Scientist: The target is a response regulator from Flavobacterium, possibly a single domain of it, and the binder is a 64-residue minibinder.

Target sequence: MAVILEKTKILVYDKSGVFLRYFTKGISDCDFIAFSGTEGADFSLYDYNLILFVADNEINLNEFFKLLNSRVQILFASSLKNNPEDIEELKSWFDIKFININGTKKEVILQLRFHLNQYSKKRLNAQVYI

Starting binder: GSEYYSVEFLMSLSDEELEELLREIGFEEIERSLRKPKYVTEKRFFKYMKVMARVFRILARRAQ

Computed backbone of the complex, before any changes:
């Protein structure tokens, strides 16, 4: 029996838009949708499977906490140098996965692909009802 | 009120002191204080997240 998953819908906060364009070009089996923070009344975070939050310089705390409060899983993409203890603490309290953007764009896409594959495995396993 | 609590002040509190503050002013006031800076560096961002993790830990214990 084949199980067919709908395309993963990823809401992307990326102030510059550079990573959004690169991810959309590099990964064709997901829908990447830009989040600006100014969406209208018919916008719902429940329509999305994942949030990709790109923090390549500074972080807008208000927008980040808005997305965190949605309880949709966050992929946090930033330069995470020399903070392994802090990263592990955040993982224990928040459902956040981390992507290091200090490498090449190809390396960043490979990290994203890894997390998407893990997410797809979880969705497939969750749809098997006993 | 419109009291502002810096992330440094909140980090300086013991868990017991933070729990007492949370009981006194509530979660919404603490979250509002933490969200007040518009943009922060990545290093400061982790400070804010550590305070939030401590607050959620306290709230989870009280919900039991």
């Amino acid at each position: 029996m084949a199980v067919i998953l709908e395309k993963t819908k990823i809401l992307v906060y990326d102030k510059s838009g550079v990573f959004l364009r690169y991810f959309t070009k590099g990964i064709s089996d997901c829908d990447f949708i830009a989040f600006s923070g100014t969406e209208g009344a018919d916008f719902s975070l429940y329509d999305y499977n994942l949030i990709l939050f790109v923090a390549d310089n500074e972080i807008n705390l208000n927008e980040f906490f808005k997305l965190l409060n949605s309880r949709v899983q966050i992929l946090f993409a930033s330069s995470l140098k020399n903070n392994p203890e802090d990263i592990e603490e955040l993982k224990s309290w928040f459902d956040i996965k981390f992507i290091n953007i200090n490498g090449t764009k190809k390396e960043v896409i490979l990290q994203l692909r890894f997390h998407l594959n893990q997410y797809s495995k979880k969705r497939l396993n969750a749809q098997v009802y006993i | 009120g419109s009291e502002y609590y810096s992330v440094e002040f909140l980090m300086s509190l013991s868990d017991e002191e933070l729990e007492e503050l949370l009981r006194e002013i509530g979660f919404e006031e603490i979250e509002r204080s933490l969200r007040k800076p518009k943009y922060v560096t990545e290093k400061r961002f982790f400070k804010y997240m550590k305070v939030m993790a401590r607050v959620f830990r306290i709230l989870a214990r009280r919900a039991q």

What is the site like?

Colleague: It has a hydrophobic patch, including target I59, L61, F64, F65, L90, W93 and F94, alongside polar residues such as N62, S79 and D86. The binder meets it with helix 3, helix 4 and the loop between them. All structures and all gains or losses in binding here are computed, not measured. Each round is compared with the reference, the best design so far.

Scientist: What happens with R35Q in binder helix 3 and A53L in helix 4?

Colleague: The pair ranks worse. In the reference, R35 hydrogen-bonds to target N62 and lies against F65, while A53 touches target W93. The variant cannot be placed reliably, so its contacts offer no explanation, and neither swap can be blamed alone.

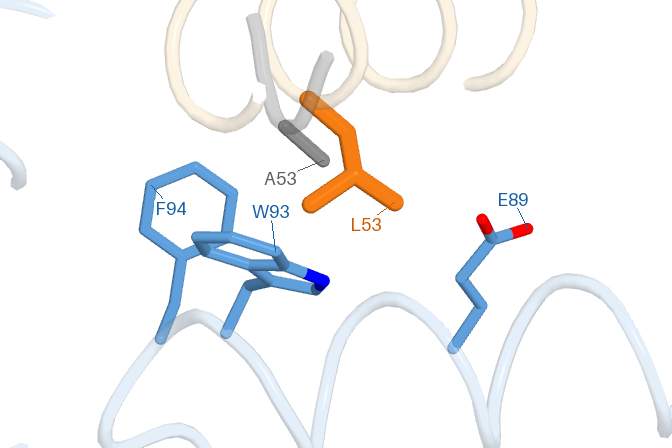
A53L near target E89, W93 and F94, with the old side chain gray, the new one orange and target residues blue. In every panel, a dashed line is a polar contact in that particular model; the text follows the consensus of the predictions, so the two can differ.

Scientist: How about Y39F in the loop, with R57P in helix 4?

Colleague: Predicted binding is reduced. F39 still rests on target E58 and N60, and P57 still meets target W93, though binder F46 loses target I87. Proline lacks the backbone NH that a helix uses, so it may disturb helix 4, but its effect isn't isolated.

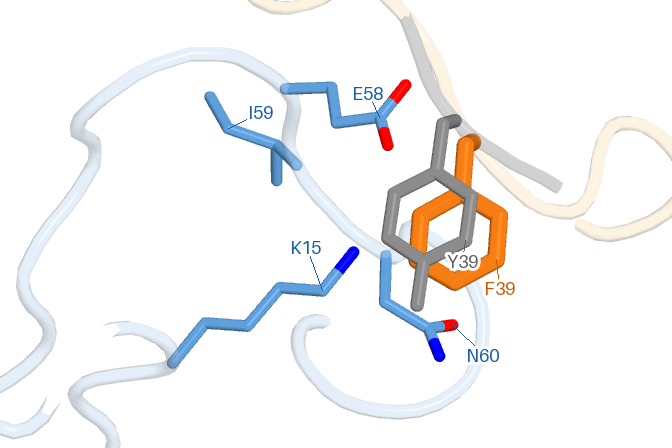
Y39F beside target E58, I59 and N60.

Scientist: And M49E alone, in helix 4?

Colleague: That is predicted to be very damaging. M49 sits among target F64, F65, L90 and F94. No dependable binding mode emerges with glutamate, probably because burying a charge among these oily side chains is costly.

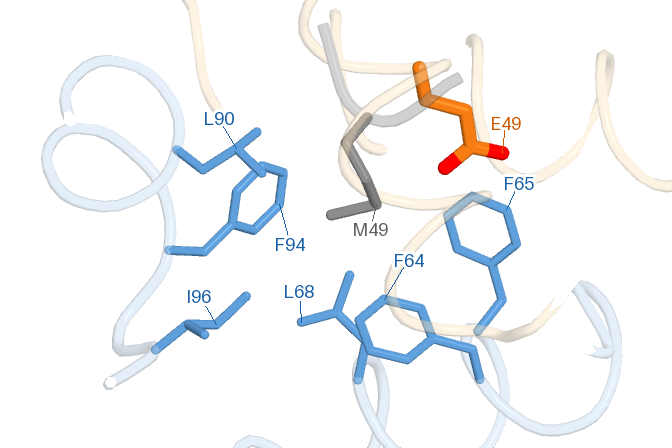
M49E laid onto the earlier design's pose, among target F64, F65, L90 and F94.

Scientist: What about Y39N in the loop and E42H in helix 4?

Colleague: Predicted binding is essentially unchanged, and the reference stays. N39 keeps target E58 but loses N60. E42 hydrogen-bonds to target S78 and S79, whereas H42 bonds to target S79 and the A55 backbone and touches I59, S79 and L80. Gains and losses may balance out.

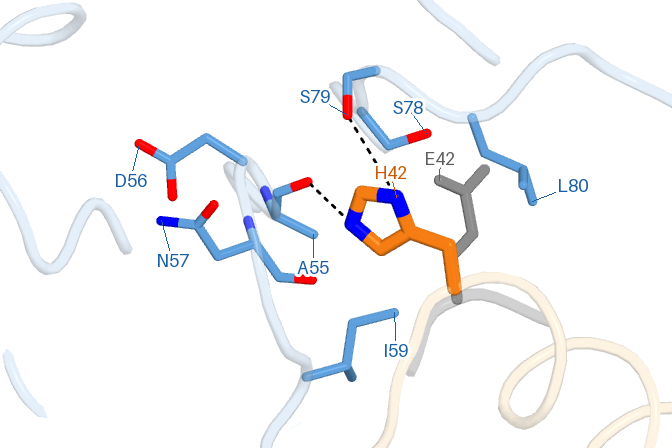
E42H near target A55, I59, S78, S79 and L80.

Scientist: Suppose helix 4 takes Y48R and M49I together?

Colleague: They are expected to hurt. R48 touches target L61 as the tyrosine does. I49 retains target F64, L90 and F94 but loses F65, perhaps because branched isoleucine lacks methionine's reach. The new charge beside a leucine could also contribute.

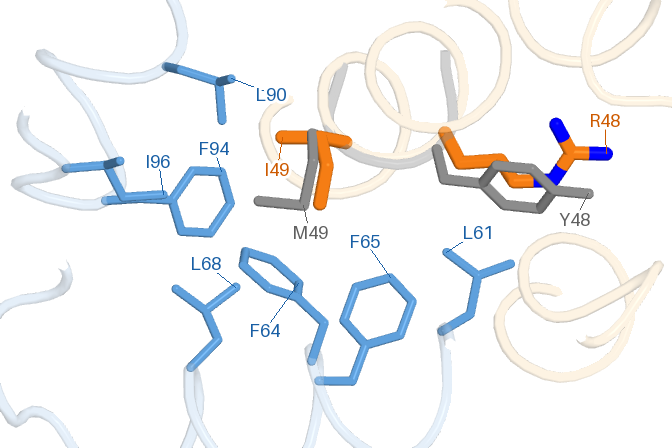
M49I and Y48R with target L61, F64, F65, L90 and F94.

Scientist: What does Y48V do by itself?

Colleague: It ranks better and becomes the reference. Y48 leans on target L61, while V48 has no consistent partner. Binder V40 gains packing against target I59, but binder E31 loses its hydrogen bond to target N69, and binder F46 loses target I87. These contacts don't clearly explain the gain; a smaller side chain may let its neighbors settle more comfortably.

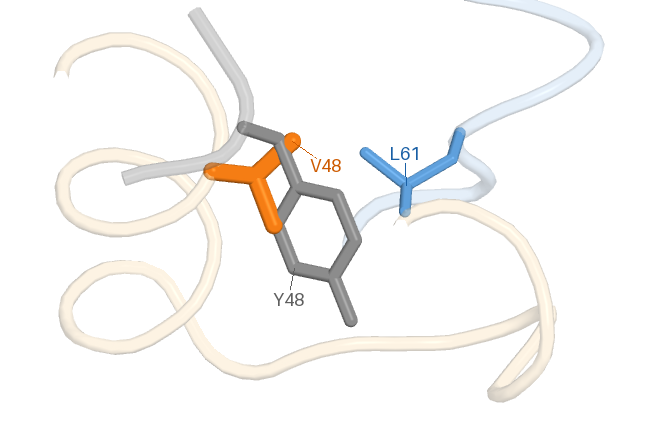
Y48V beside target L61.

Scientist: How does L34E, in helix 3, fare?

Colleague: The predicted effect is strongly negative. L34 only grazes target L61, and the variant has no trustworthy docked position. So slight a contact hardly explains the drop. Leucine may instead support the binder's own fold, a role that suits charged glutamate poorly.

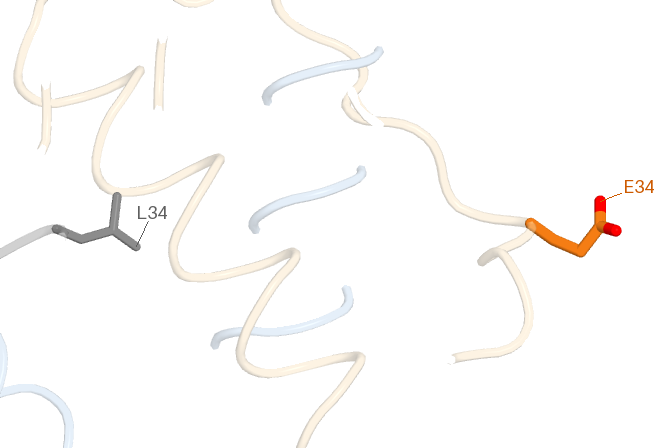
L34E laid onto the earlier design's pose.

Scientist: And V40F in the loop, with R54M in helix 4?

Colleague: This round ranks far worse. V40 makes a backbone-to-backbone hydrogen bond with target I59 and nestles against I59 and L61, while R54 just brushes target E89. The variant's placement is uncertain. Phenylalanine might crowd the loop, although R54M could share the blame.

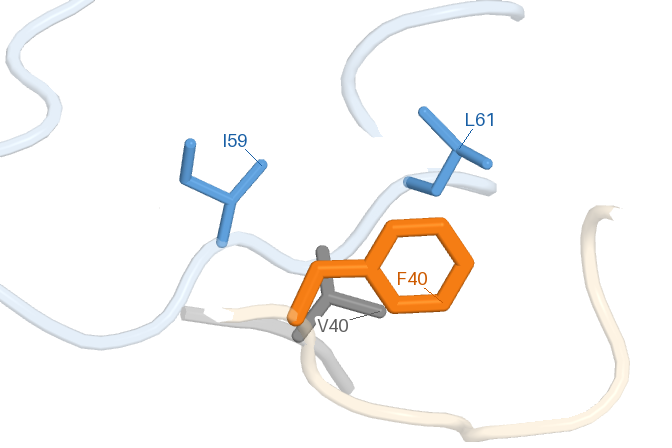
V40F beside target I59 and L61.

Scientist: What comes of F45Y in helix 4?

Colleague: Predicted binding is sharply reduced. F45 fits against target residues including I59, F64 and F76, and the tyrosine variant finds no convincing fit. Only a hydroxyl is added, which suggests this hydrophobic pocket lacks either room or a hydrogen-bond partner for it.

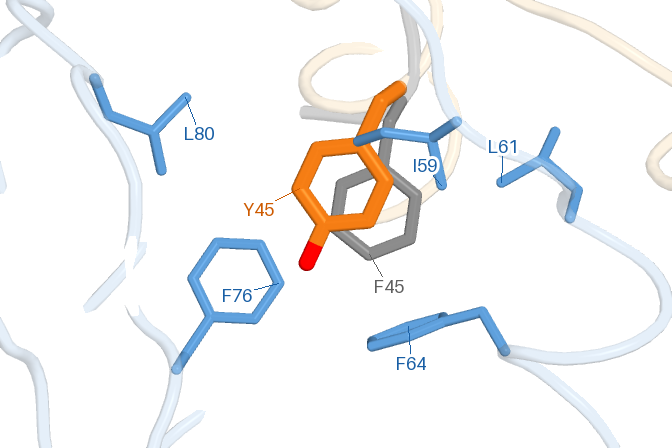
F45Y among target I59, L61, F64 and F76.

Scientist: What if the loop takes K38G and Y39N?

Colleague: Predicted binding is improved, and both swaps join the reference. G38 preserves the backbone hydrogen bond to target L61, and N39 touches target E58 and N60 as the tyrosine does. Binder V48 now reaches target L61, while binder V40 loses its packing on target I59. Glycine and asparagine both allow unusual backbone angles and might relax the loop, but neither is tested alone.

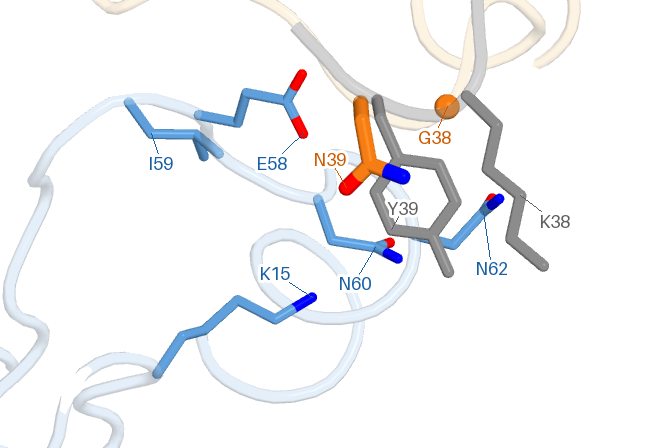
K38G and Y39N near target E58, N60 and N62.

Scientist: How about K50R and F56R, both in helix 4?

Colleague: Together they are predicted to be advantageous, so both carry forward. R50 keeps the salt bridge to target D86, without lysine's packing there. R56 lies against target W93 and F94, as F56 does, and adds a hydrogen bond to the W93 backbone. Binder R35 also gains packing on target N62. Arginine's long stem and polar tip plausibly suit this aromatic edge, though the credit belongs to the pair.

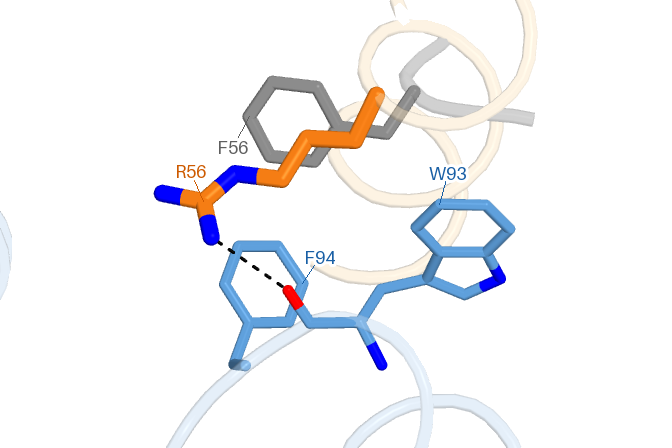
F56R beside target W93 and F94.

Scientist: What about E31N in helix 3, with V40A in the loop?

Colleague: They are expected to hurt considerably. E31 touches target F65 and hydrogen-bonds to N69 in this reference, whereas the shorter N31 holds no lasting contact. A40 keeps the backbone bond to target I59 and the contact with L61. Binder R35, N39 and V48 lose packing on target N62, N60 and L61, respectively, suggesting a wider loosening.

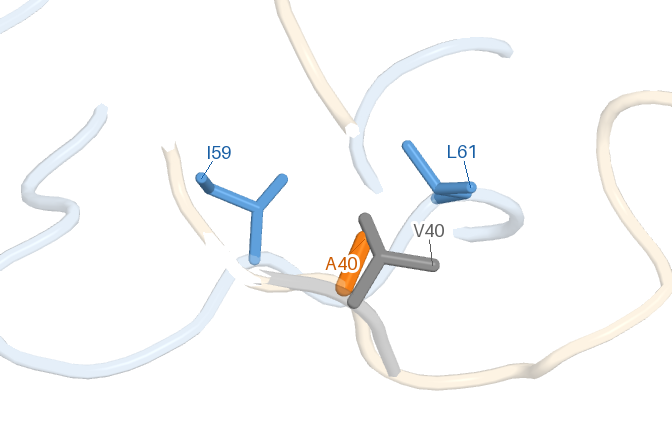
V40A beside target I59 and L61.

Scientist: And E31I together with the loop swap T41F?

Colleague: That combination ranks much worse. Isoleucine cannot reproduce E31's side-chain hydrogen bond to target N69, and phenylalanine adds bulk where T41 only skims target I59. Either could matter, but the modelled complex is too uncertain to show new contacts.

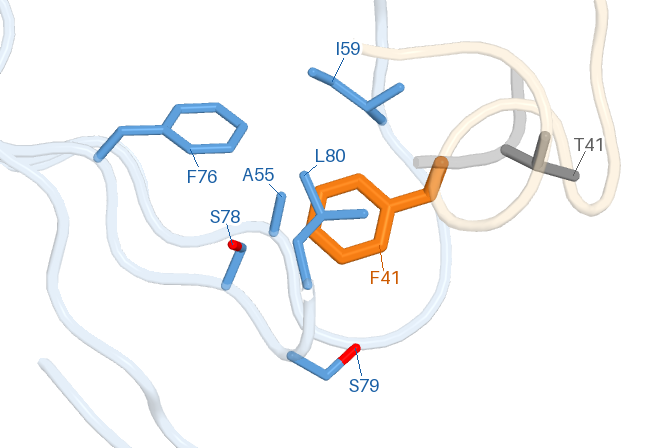
T41F near target I59, F76, S78 and L80.

Scientist: What does A53S do in helix 4?

Colleague: It is predicted to be tolerated, ranking about level, so the reference stands. A53 touches target E89 and W93; serine keeps both, hydrogen-bonds to E89 and reaches F94. Among other shifts, binder E42 loses hydrogen bonds to target S79 and the L80 backbone, which may offset the gains.

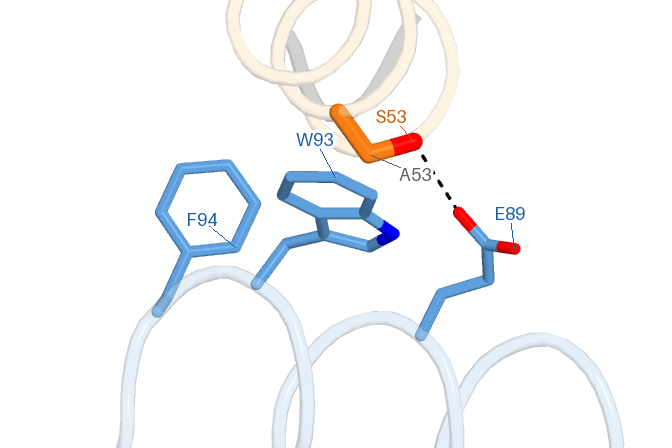
A53S with target E89, W93 and F94.

Scientist: How does E31N fare when paired with V40I?

Colleague: The predicted effect is large and negative. N31 again gives up target F65 and N69. I40 keeps valine's contacts and adds packing on target I59, but binder G38 loses its backbone bond to target L61, and new hydrogen bonds from binder N39 and E42 apparently don't compensate. E31N is a shared suspect in two poor rounds, yet position 40 changes in both.

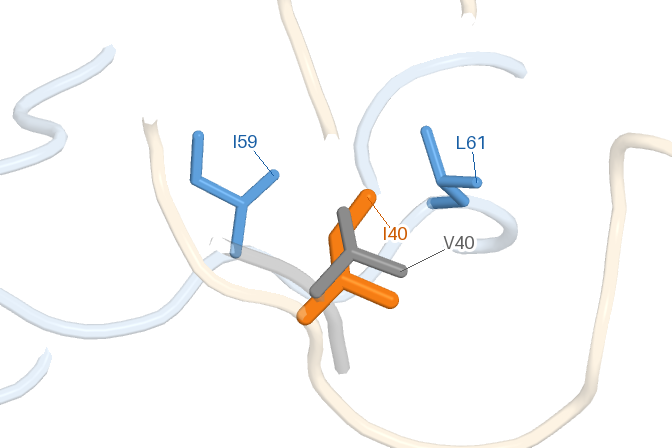
V40I beside target I59 and L61.

Scientist: And G1M, at the binder's N-terminus?

Colleague: Predicted binding is about the same, and the swap isn't kept. Neither residue engages the target consistently, which probably explains the indifference, although binder E42 picks up a contact with target L80.

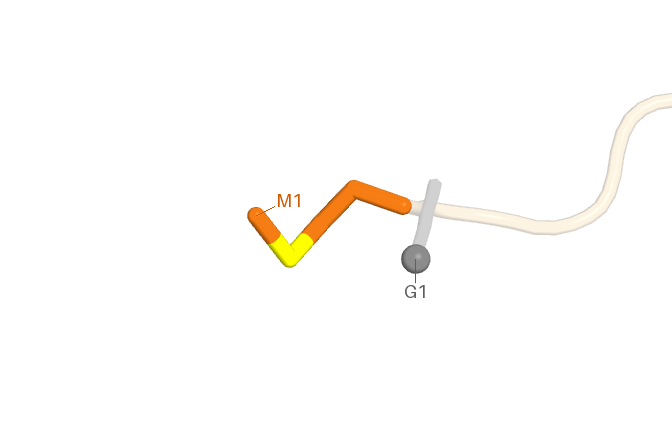
G1M in the binder.

Scientist: Which design is best overall?

Colleague: The one carrying K38G, Y39N, Y48V, K50R and F56R. It ranks far better than the start, and its interface is predicted with confidence.

Final binder: GSEYYSVEFLMSLSDEELEELLREIGFEEIERSLRKPGNVTEKRFFKVMRVMARVRRILARRAQ

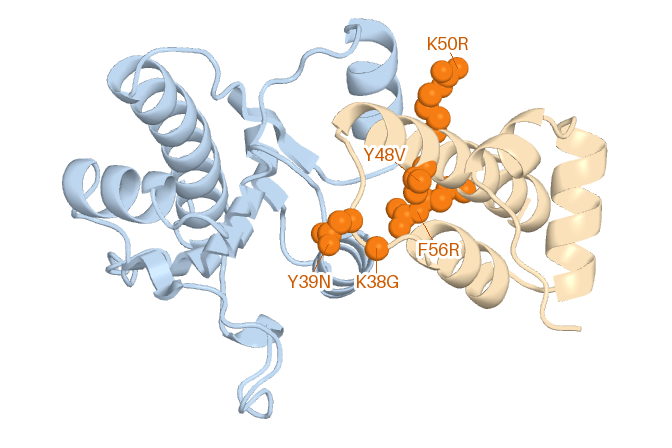
The whole final complex, with the target pale blue, the binder pale orange and side chains that differ from the start as orange spheres.

Scientist: So what does this target want from a binder?

Colleague: The predictions favor a hydrophobic center on helix 4: phenylalanine at 45 against target I59, F64 and F76, and methionine at 49 among target F64, F65, L90 and F94. Binder F46 and M52 extend that surface, though neither is varied. Valine is preferred to tyrosine at 48, and alanine or serine serves at 53.

In the loop, they favor G38 with N39, and valine at 40, with backbone hydrogen bonds to target L61 and I59. Around the center, the favored design uses polar side chains: binder E31 to target N69, R35 to target N62, E42 to target S78 and S79, R50 to target D86, and R56 to the target W93 backbone.

The clearest things to avoid, by these predictions, are glutamate at binder 34 or 49 and tyrosine at 45. Proline in helix 4 and replacements for binder E31 or V40 also look risky, though that evidence comes only from paired swaps.